Scientist: Which surface of the target does the binder cover? The target is cytochrome c oxidase assembly factor 5 from Chytridiomycetes, and the starting binder is a nanobody, numbered sequentially along its chain.

Target: MPSCKKLFDDLVVCLSASDCVLVEKNRVKECLDKKHDESVPKECRLLQESYFACKRSVVDPRRRFRGPLGGRPEDSNSNDDNQ
Starting binder: QVQLVESGGGLVQAGGSLRLSCAVSGRTFSDDPMGWFRQAPGKEREFVATIFDGGIRMLYADSVKGRFTISRDTAKNMVFLQMNSLKIEDTALYYCAVAHYDDDDDYDDFDYEIYWGQGTQVTVSS

Here is the predicted structure of the unmutated complex.
Amino acid sequence: MPSCKKLFDDLVVCLSASDCVLVEKNRVKECLDKKHDESVPKECRLLQESYFACKRSVVDPRRRFRGPLGGRPEDSNSNDDNQ
Amino acid sequence: QVQLVESGGGLVQAGGSLRLSCAVSGRTFSDDPMGWFRQAPGKEREFVATIFDGGIRMLYADSVKGRFTISRDTAKNMVFLQMNSLKIEDTALYYCAVAHYDDDDDYDDFDYEIYWGQGTQVTVSS
């Protein structure tokens, strides 16, 4: 099982070096919010996605049953039936 | 009651060297990321260097690569920044920082703390 701590450390290091923390003086936790996308590098967002995916698989084992299963009827897209 | 105290700053001529020290008290952070940041007057605070993964990995700002070296002494609970080939642009207040991981079972929570020192002044003159 991959360690979520390593992902967390990478994420914290990335965010702590971002303008969101250093220029705007936000707490790192606040910088997780997408409203700060202009001051948070994209690589930090990739680490963020990886961390929370790791966290969900440890805490909530149901997290990914839809996406990775592929092969779902493509008409699942027609669940957005207004299109 | 964690405290970080920087020392080793001062006045130095361009091309010179300084070694900054950060003494951490109140607890041991053997596997938490530790780093150095700096802020020049009228400018934004910027990242300088981080040491993490138990001291195995380091990350440096491009502006200091090859000139600055971060290290730590876990037994003494200290972090260091060796600054060589100093330039006038390196003049700034240098801060030590530690990021402490606080994992919560609720996956919607993301808890961590940054502990900052008060800073030590580095002034590089021509």

Colleague: Mostly a helical, greasy patch: the target's Phe8, Leu11, Val12, Val13, Leu22, Val28, Leu32 and Phe52. Charged residues ring it, including Lys5, Lys6, Asp10, Lys29 and Lys55. The binder's Phe110, in CDR3, sits deepest in that patch, while its Arg57, in CDR2, pairs with Asp10. Everything here, structures and outcomes alike, is computed; nothing has been measured.

Scientist: Take D111L with Y112Q, both late in CDR3. Is it correct to say that this mutant outperforms the current lead, here the starting binder?

Colleague: Incorrect; it is predicted to underperform, so the lead stays. Asp111 forms a salt bridge with the target's Lys29, and Tyr112 lies against Phe8, Val12 and Val28. The mutant has no reliable predicted placement, so its new contacts are unknown. Perhaps polar glutamine suits that greasy surface poorly, but the lost charge at 111 can't be separated from it.

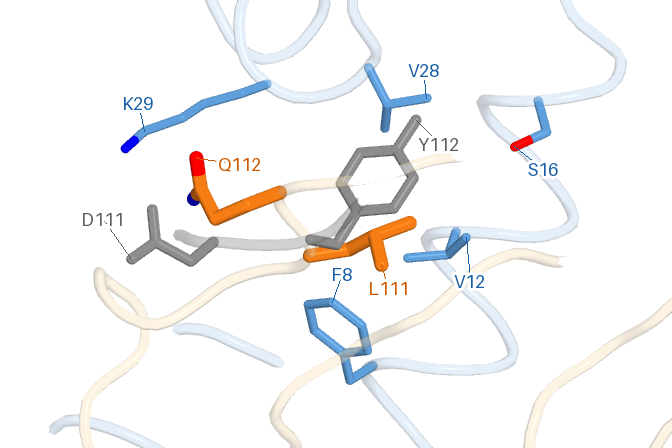
Close-up of Y112Q and D111L laid onto the earlier design's pose, with the old side chains gray, the new ones orange and the target's residues, including Phe8, Val12, Val28 and Lys29, blue. Here and below, any dashes link polar atoms that lie close in one sampled model; only those that persist from model to model count as bonds in the text.

Scientist: How would you describe the impact of D104L plus Y107W, in the middle of CDR3?

Colleague: Negative, most likely, and the lead is unchanged. Asp104 makes a hydrogen bond to the target's Lys55 through its backbone, and Tyr107 rests on Arg56 and Val59. The mutant's pose is too uncertain to read. Leucine does remove a negative charge near Lys55, which may contribute.

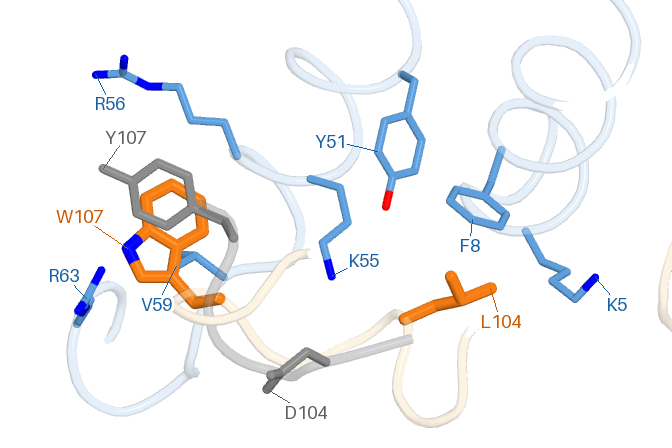
Close-up of Y107W and D104L, with the target's Lys55, Arg56 and Val59 among the residues drawn.

Scientist: What is the expected outcome of F52A in CDR2 together with Y101W in CDR3?

Colleague: Probably diminished binding; neither substitution is kept. Phe52 covers the target's Val13, and Tyr101 sits against Lys5 and Phe8. No dependable placement emerges for the mutant. Alanine is much smaller than phenylalanine and would likely cover less of Val13, though tryptophan's share is unknown.

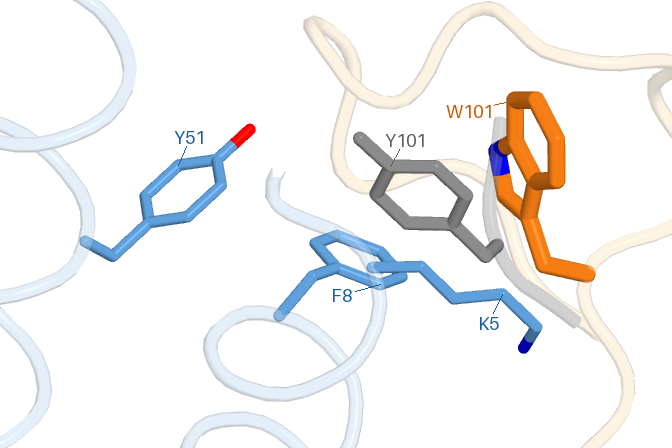
Close-up of Y101W, with the target's Lys5, Phe8 and Tyr51 drawn.

Scientist: Does L59Y, at the end of CDR2, with D105P in CDR3, reduce the predicted affinity?

Colleague: Yes, affinity seems to decrease, so the lead stands. Yet the original contacts are slight: Leu59 grazes the target's Val13, and Asp105 grazes Val59. Losing them hardly explains the result, and the mutant's own pose is unclear. Tyrosine's extra bulk at 59 is one possible cause.

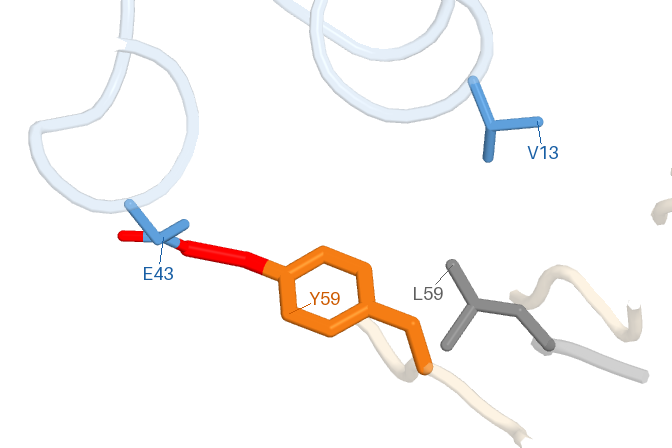
Close-up of L59Y, with the target's Val13 and Glu43 drawn.

Scientist: Is the pair Y107V and D109L, both in CDR3, harmful or helpful to the complex?

Colleague: Harmful, by prediction, and it is dropped. Tyr107 lies along the target's Arg56 and Val59, while Asp109 comes near Lys29 and Lys55. Again the mutant can't be placed with confidence. Leucine takes a negative charge away from two lysines, a plausible cost in this pose, but valine's smaller side chain may matter too.

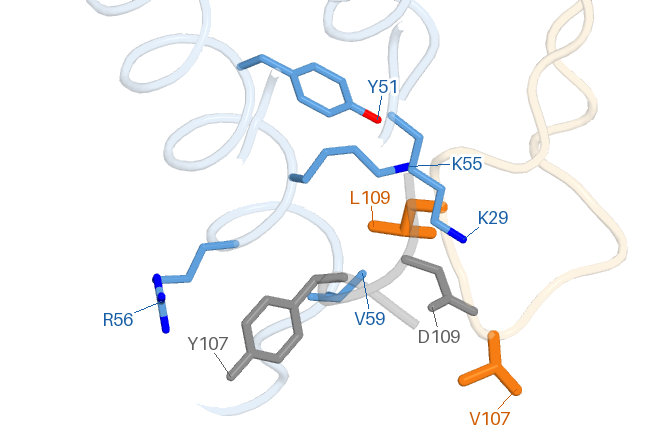
Close-up of D109L and Y107V, with the target's Lys29, Lys55, Arg56 and Val59 among the residues drawn.

Scientist: What consequence does A99L, early in CDR3, have when combined with Y112V?

Colleague: Binding becomes stronger in the prediction, so both substitutions carry forward into a new current lead. Ala99 only brushes the target's Val12; Leu99 reaches Val12, Val13 and Ser16, though still lightly. Val112 keeps Val12 and Val28 but gives up Phe8. The whole pose shifts as well: the binder's Phe37 gains Ala17, while Asp31 loses its backbone hydrogen bond to Lys5. A larger nonpolar side chain at 99 probably suits the greasy patch, but the pair's effects aren't separated.

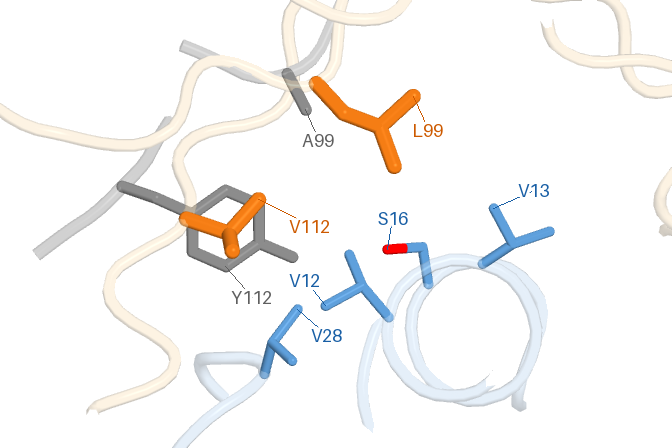
Close-up of Y112V and A99L, the old binder laid onto the new pose, with the target's Val12, Val13, Ser16 and Val28 drawn.

Scientist: From that lead, is it correct to say that D106E plus Y107E, in CDR3, does better?

Colleague: Incorrect; predicted performance is on par, and the lead is kept. Asp106 loses a marginal contact with the target's Lys55. In the shifted pose Tyr107 only skims Tyr51, whereas Glu107 lightly meets several residues, including Lys5 and Lys55. Its charge is suitable for those lysines, but the contacts are probably too slight to matter.

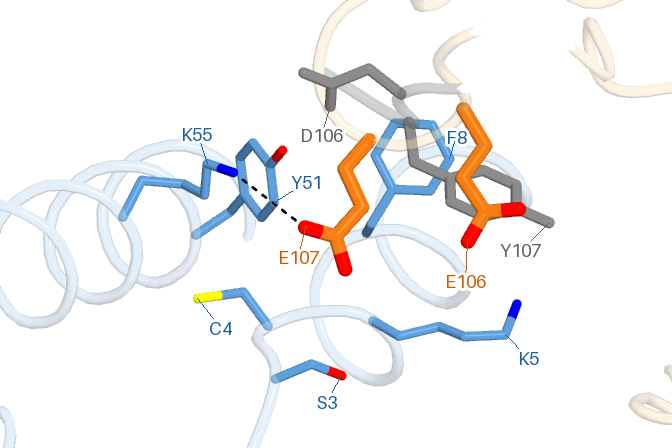
Close-up of Y107E and D106E, with the target's Lys5, Phe8, Tyr51 and Lys55 among the residues drawn.

Scientist: How would you describe the impact of T50S, in CDR2, with I114V at the end of CDR3?

Colleague: Negative, most likely; the lead holds. Ser50 keeps the faint contact Thr50 has with the target's Val13. Ile114 sits snugly against Ser16, and Val114 only grazes it. A new hydrogen bond from Tyr107's backbone to Tyr51 doesn't rescue the mutant. Valine's smaller size may be the weakness.

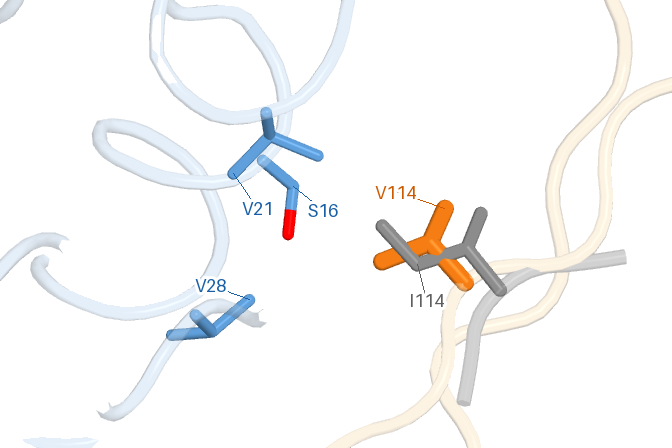
Close-up of I114V, with the target's Ser16, Val21 and Val28 drawn.

Scientist: What is the expected outcome of Y107D with D111N, both in CDR3?

Colleague: Probably unchanged binding, so neither is adopted. Asp107 loses the light touch on the target's Tyr51. In this lead Asp111 pairs with Arg27; uncharged Asn111 gives that up and only skims Lys29. Elsewhere the binder's Phe47 gains Ala17, Leu99 settles on Ser16 and Tyr101 meets Asp9. Those gains may offset the lost salt bridge.

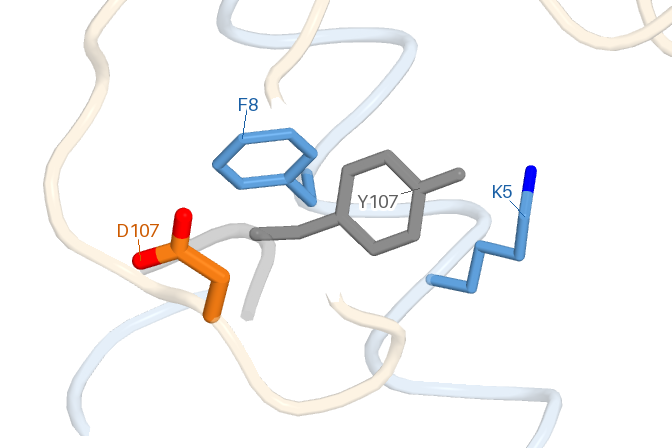
Close-up of Y107D, with the target's Lys5 and Phe8 drawn.

Scientist: Does D109N with F110L, in CDR3, reduce affinity?

Colleague: No, predicted affinity seems steady, and the lead remains. Residue 109 touches nothing either way. Phe110 fills a pocket lined by the target's Phe8, Leu11, Val12, Lys29, Leu32, Tyr51 and Phe52; Leu110 keeps firm contact with only Phe8 and Leu32. The binder's Asp53 also loses its salt bridge with Lys5. The contacts alone would suggest a loss, so they don't explain the tie, though leucine is at least still nonpolar.

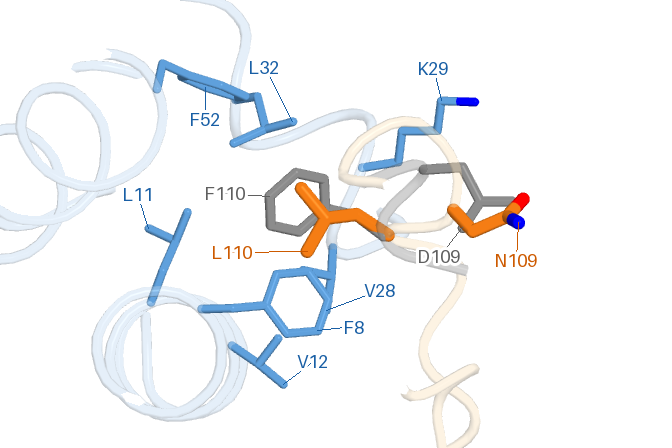
Close-up of F110L and D109N, with the target's Phe8, Leu11, Val12, Leu32 and Phe52 among the residues drawn.

Scientist: Is T50S with F110W harmful or helpful?

Colleague: Neither; it is predicted to be roughly neutral, and the lead doesn't change. Trp110 keeps all of Phe110's partners, presumably because it is also large and aromatic. Ser50 sits a little more firmly on the target's Val13. Asp53 again loses Lys5, which in these two ties seems affordable.

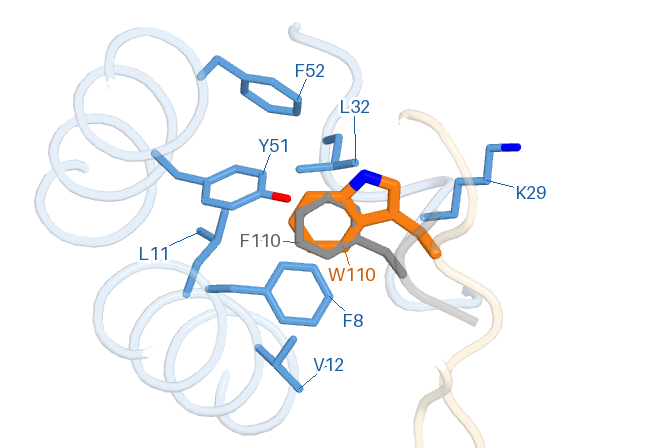
Close-up of F110W, with the target's Phe8, Leu11, Val12, Leu32 and Phe52 among the residues drawn.

Scientist: What consequence does L99N with V112F, in CDR3, have for binding?

Colleague: Binding becomes weaker, according to the prediction, so Leu99 and Val112 stay. Asn99 still meets the target's Val12 but loses Val13 and Ser16. Phe112 keeps Val12 and Val28. The binder's Arg57 also loses its salt bridge with Asp9. Polar asparagine is probably a poor match for the greasy patch, though phenylalanine's part isn't isolated.

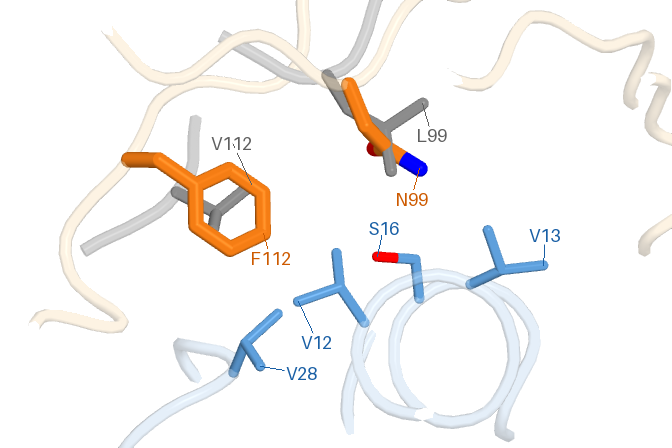
Close-up of V112F and L99N, with the target's Val12, Val13, Ser16 and Val28 drawn.

Scientist: Is it correct to say that D53T, in CDR2, with I114V outperforms the current lead?

Colleague: Incorrect; it is expected to underperform, and the lead stands. Thr53 has no charge to pair with the target's Lys5 and touches nothing. Val114 again merely grazes Ser16. Since Asp53 loses that salt bridge in mutants that tie, the smaller valine is a reasonable suspect, but not a proven one.

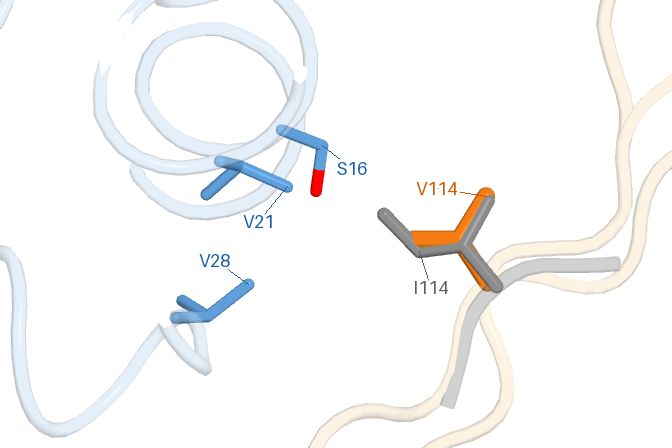
Close-up of I114V, with the target's Ser16, Val21 and Val28 drawn.

Scientist: How would you describe the impact of R57L, in CDR2, with L99G in CDR3?

Colleague: Strongly negative, most likely; both are rejected. Arg57 forms salt bridges with the target's Asp9 and Asp10 and lies along Lys6, despite the like charge. Leu99 lightly covers Val12, Val13 and Ser16. The mutant has no trustworthy pose. Leucine can't pair with the acids and glycine has no side chain to cover the patch, so either could contribute to the large loss.

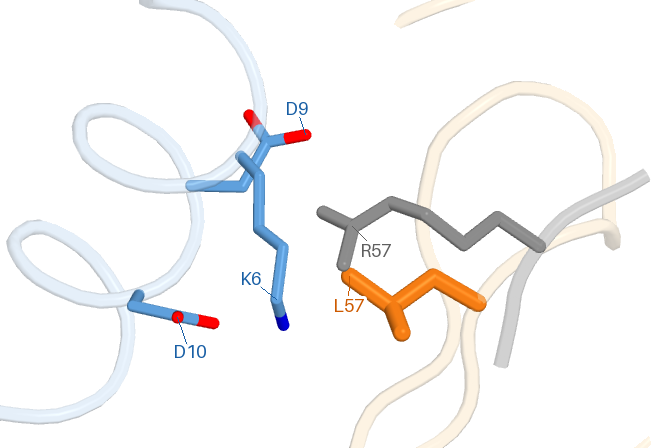
Close-up of R57L, with the target's Lys6, Asp9 and Asp10 drawn.

Scientist: What is the expected outcome of F52L, in CDR2, with D108L in CDR3?

Colleague: Probably improved binding, and both substitutions enter the current lead. Leu52 holds the target's Val13 more loosely than Phe52 does and loses Asp9. Asp108 only skims Tyr51, while Leu108 lies firmly against Lys5 and Phe8. Salt bridges from Asp53 to Lys5 and from Arg57 to Asp9 disappear. The nonpolar leucine beside Phe8 is the likelier source of the gain, though the two changes come together.

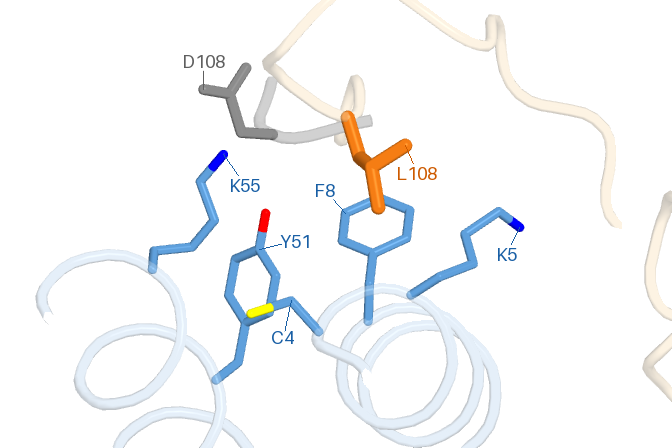
Close-up of D108L, with the target's Lys5, Phe8, Tyr51 and Lys55 among the residues drawn.

Scientist: Does D32H, in CDR1, with L52M in CDR2 reduce affinity?

Colleague: No, predicted affinity seems to increase, and both are carried forward. Residue 32 touches nothing before or after. Met52 sits firmly against the target's Asp9 and Val13, where Leu52 has only loose contacts. Asp31's backbone and Tyr101 each gain a hydrogen bond to Lys5. Methionine's longer side chain may help, but histidine's effect isn't isolated.

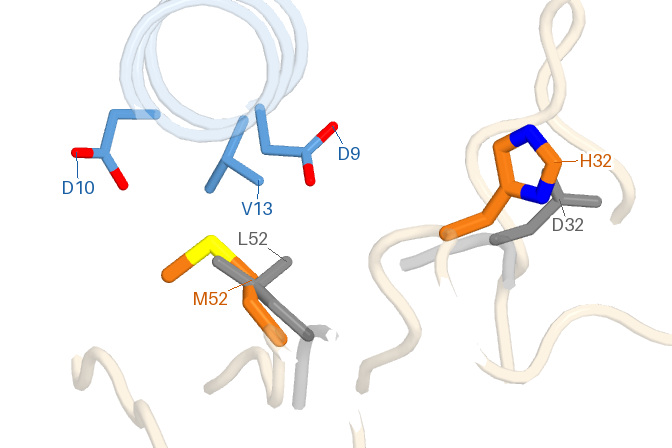
Close-up of L52M and D32H, with the target's Asp9, Asp10 and Val13 drawn.

Scientist: Is H100D with D105Y, in CDR3, harmful or helpful?

Colleague: Neither, by prediction; the lead stays as it is. Residue 100 has no target contact in either version, and Tyr105 adds only a faint one with Lys55. These positions probably lie too far out to matter much.

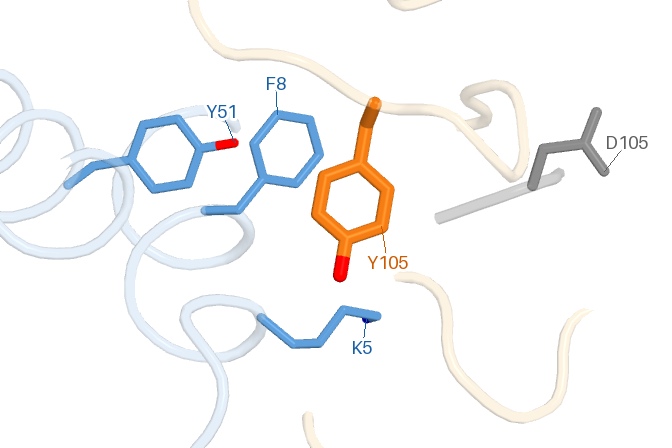
Close-up of D105Y, the old binder laid onto the new pose, with the target's Lys5, Phe8 and Tyr51 drawn.

Scientist: What consequence does I56S, in CDR2, with D109N in CDR3 have?

Colleague: None; binding is predicted to be unchanged, and neither is adopted. Residue 56 is clear of the target in both versions, and residue 109 grazes Phe8 whether it is aspartate or asparagine. With so little contact, the tie isn't surprising.

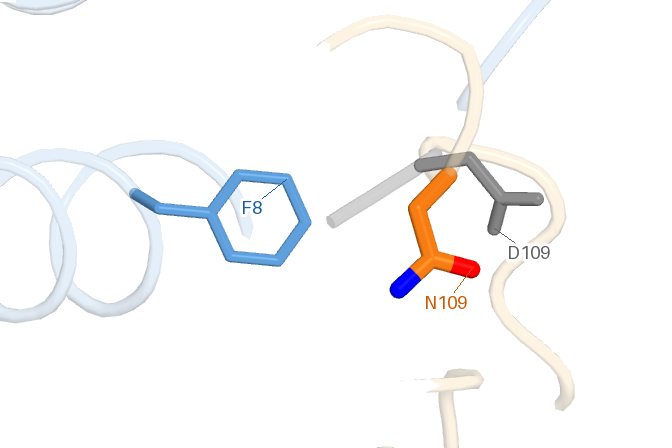
Close-up of D109N, with the target's Phe8 drawn.

Scientist: So which design is best overall?

Colleague: The current lead, which is predicted to bind far better than the starting binder. It carries D32H, D108L, A99L, Y112V and methionine at 52, reached from phenylalanine through leucine.

Best design: QVQLVESGGGLVQAGGSLRLSCAVSGRTFSDHPMGWFRQAPGKEREFVATIMDGGIRMLYADSVKGRFTISRDTAKNMVFLQMNSLKIEDTALYYCAVLHYDDDDDYLDFDVEIYWGQGTQVTVSS

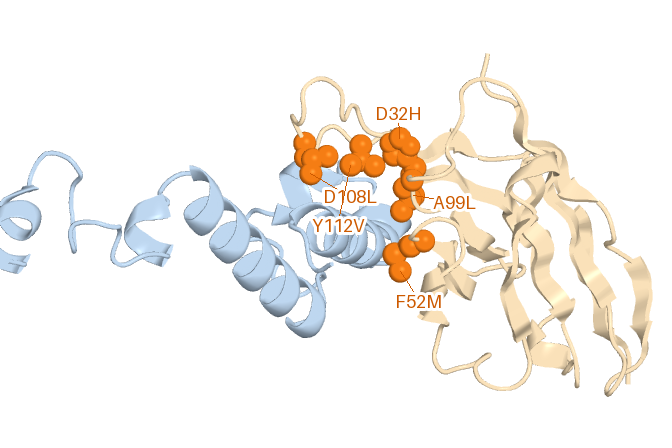
The whole final complex, target pale blue and binder pale orange, with the side chains that differ from the start as orange spheres.

Scientist: What does this target want from a binder, then?

Colleague: The predictions favor nonpolar side chains over the greasy patch. Position 110 carries its center and accepts phenylalanine, tryptophan or leucine. Leucine looks good at 99, where asparagine and glycine appear only in weaker mutants. Leucine at 108 and valine at 112 come with gains, and so does methionine at 52, where alanine appears in a loss. Isoleucine at 114 looks worth keeping, since valine features in two losing pairs.

Around the rim, charge should complement the target. Arg57 faces Asp10, and its replacement by leucine is part of the largest predicted loss. Asp111 pairs with Arg27, though asparagine there ties. Tyr101 is worth keeping too: it hydrogen-bonds to Lys5 and Asp9 and rests on Phe8.

What to avoid is polar or missing side chains over the patch, and giving up Arg57. Positions 56, 100 and 109 tolerate the polar or charged swaps tried in the later poses, so they offer little leverage. Most substitutions come in pairs, so these single-position lessons remain inferences.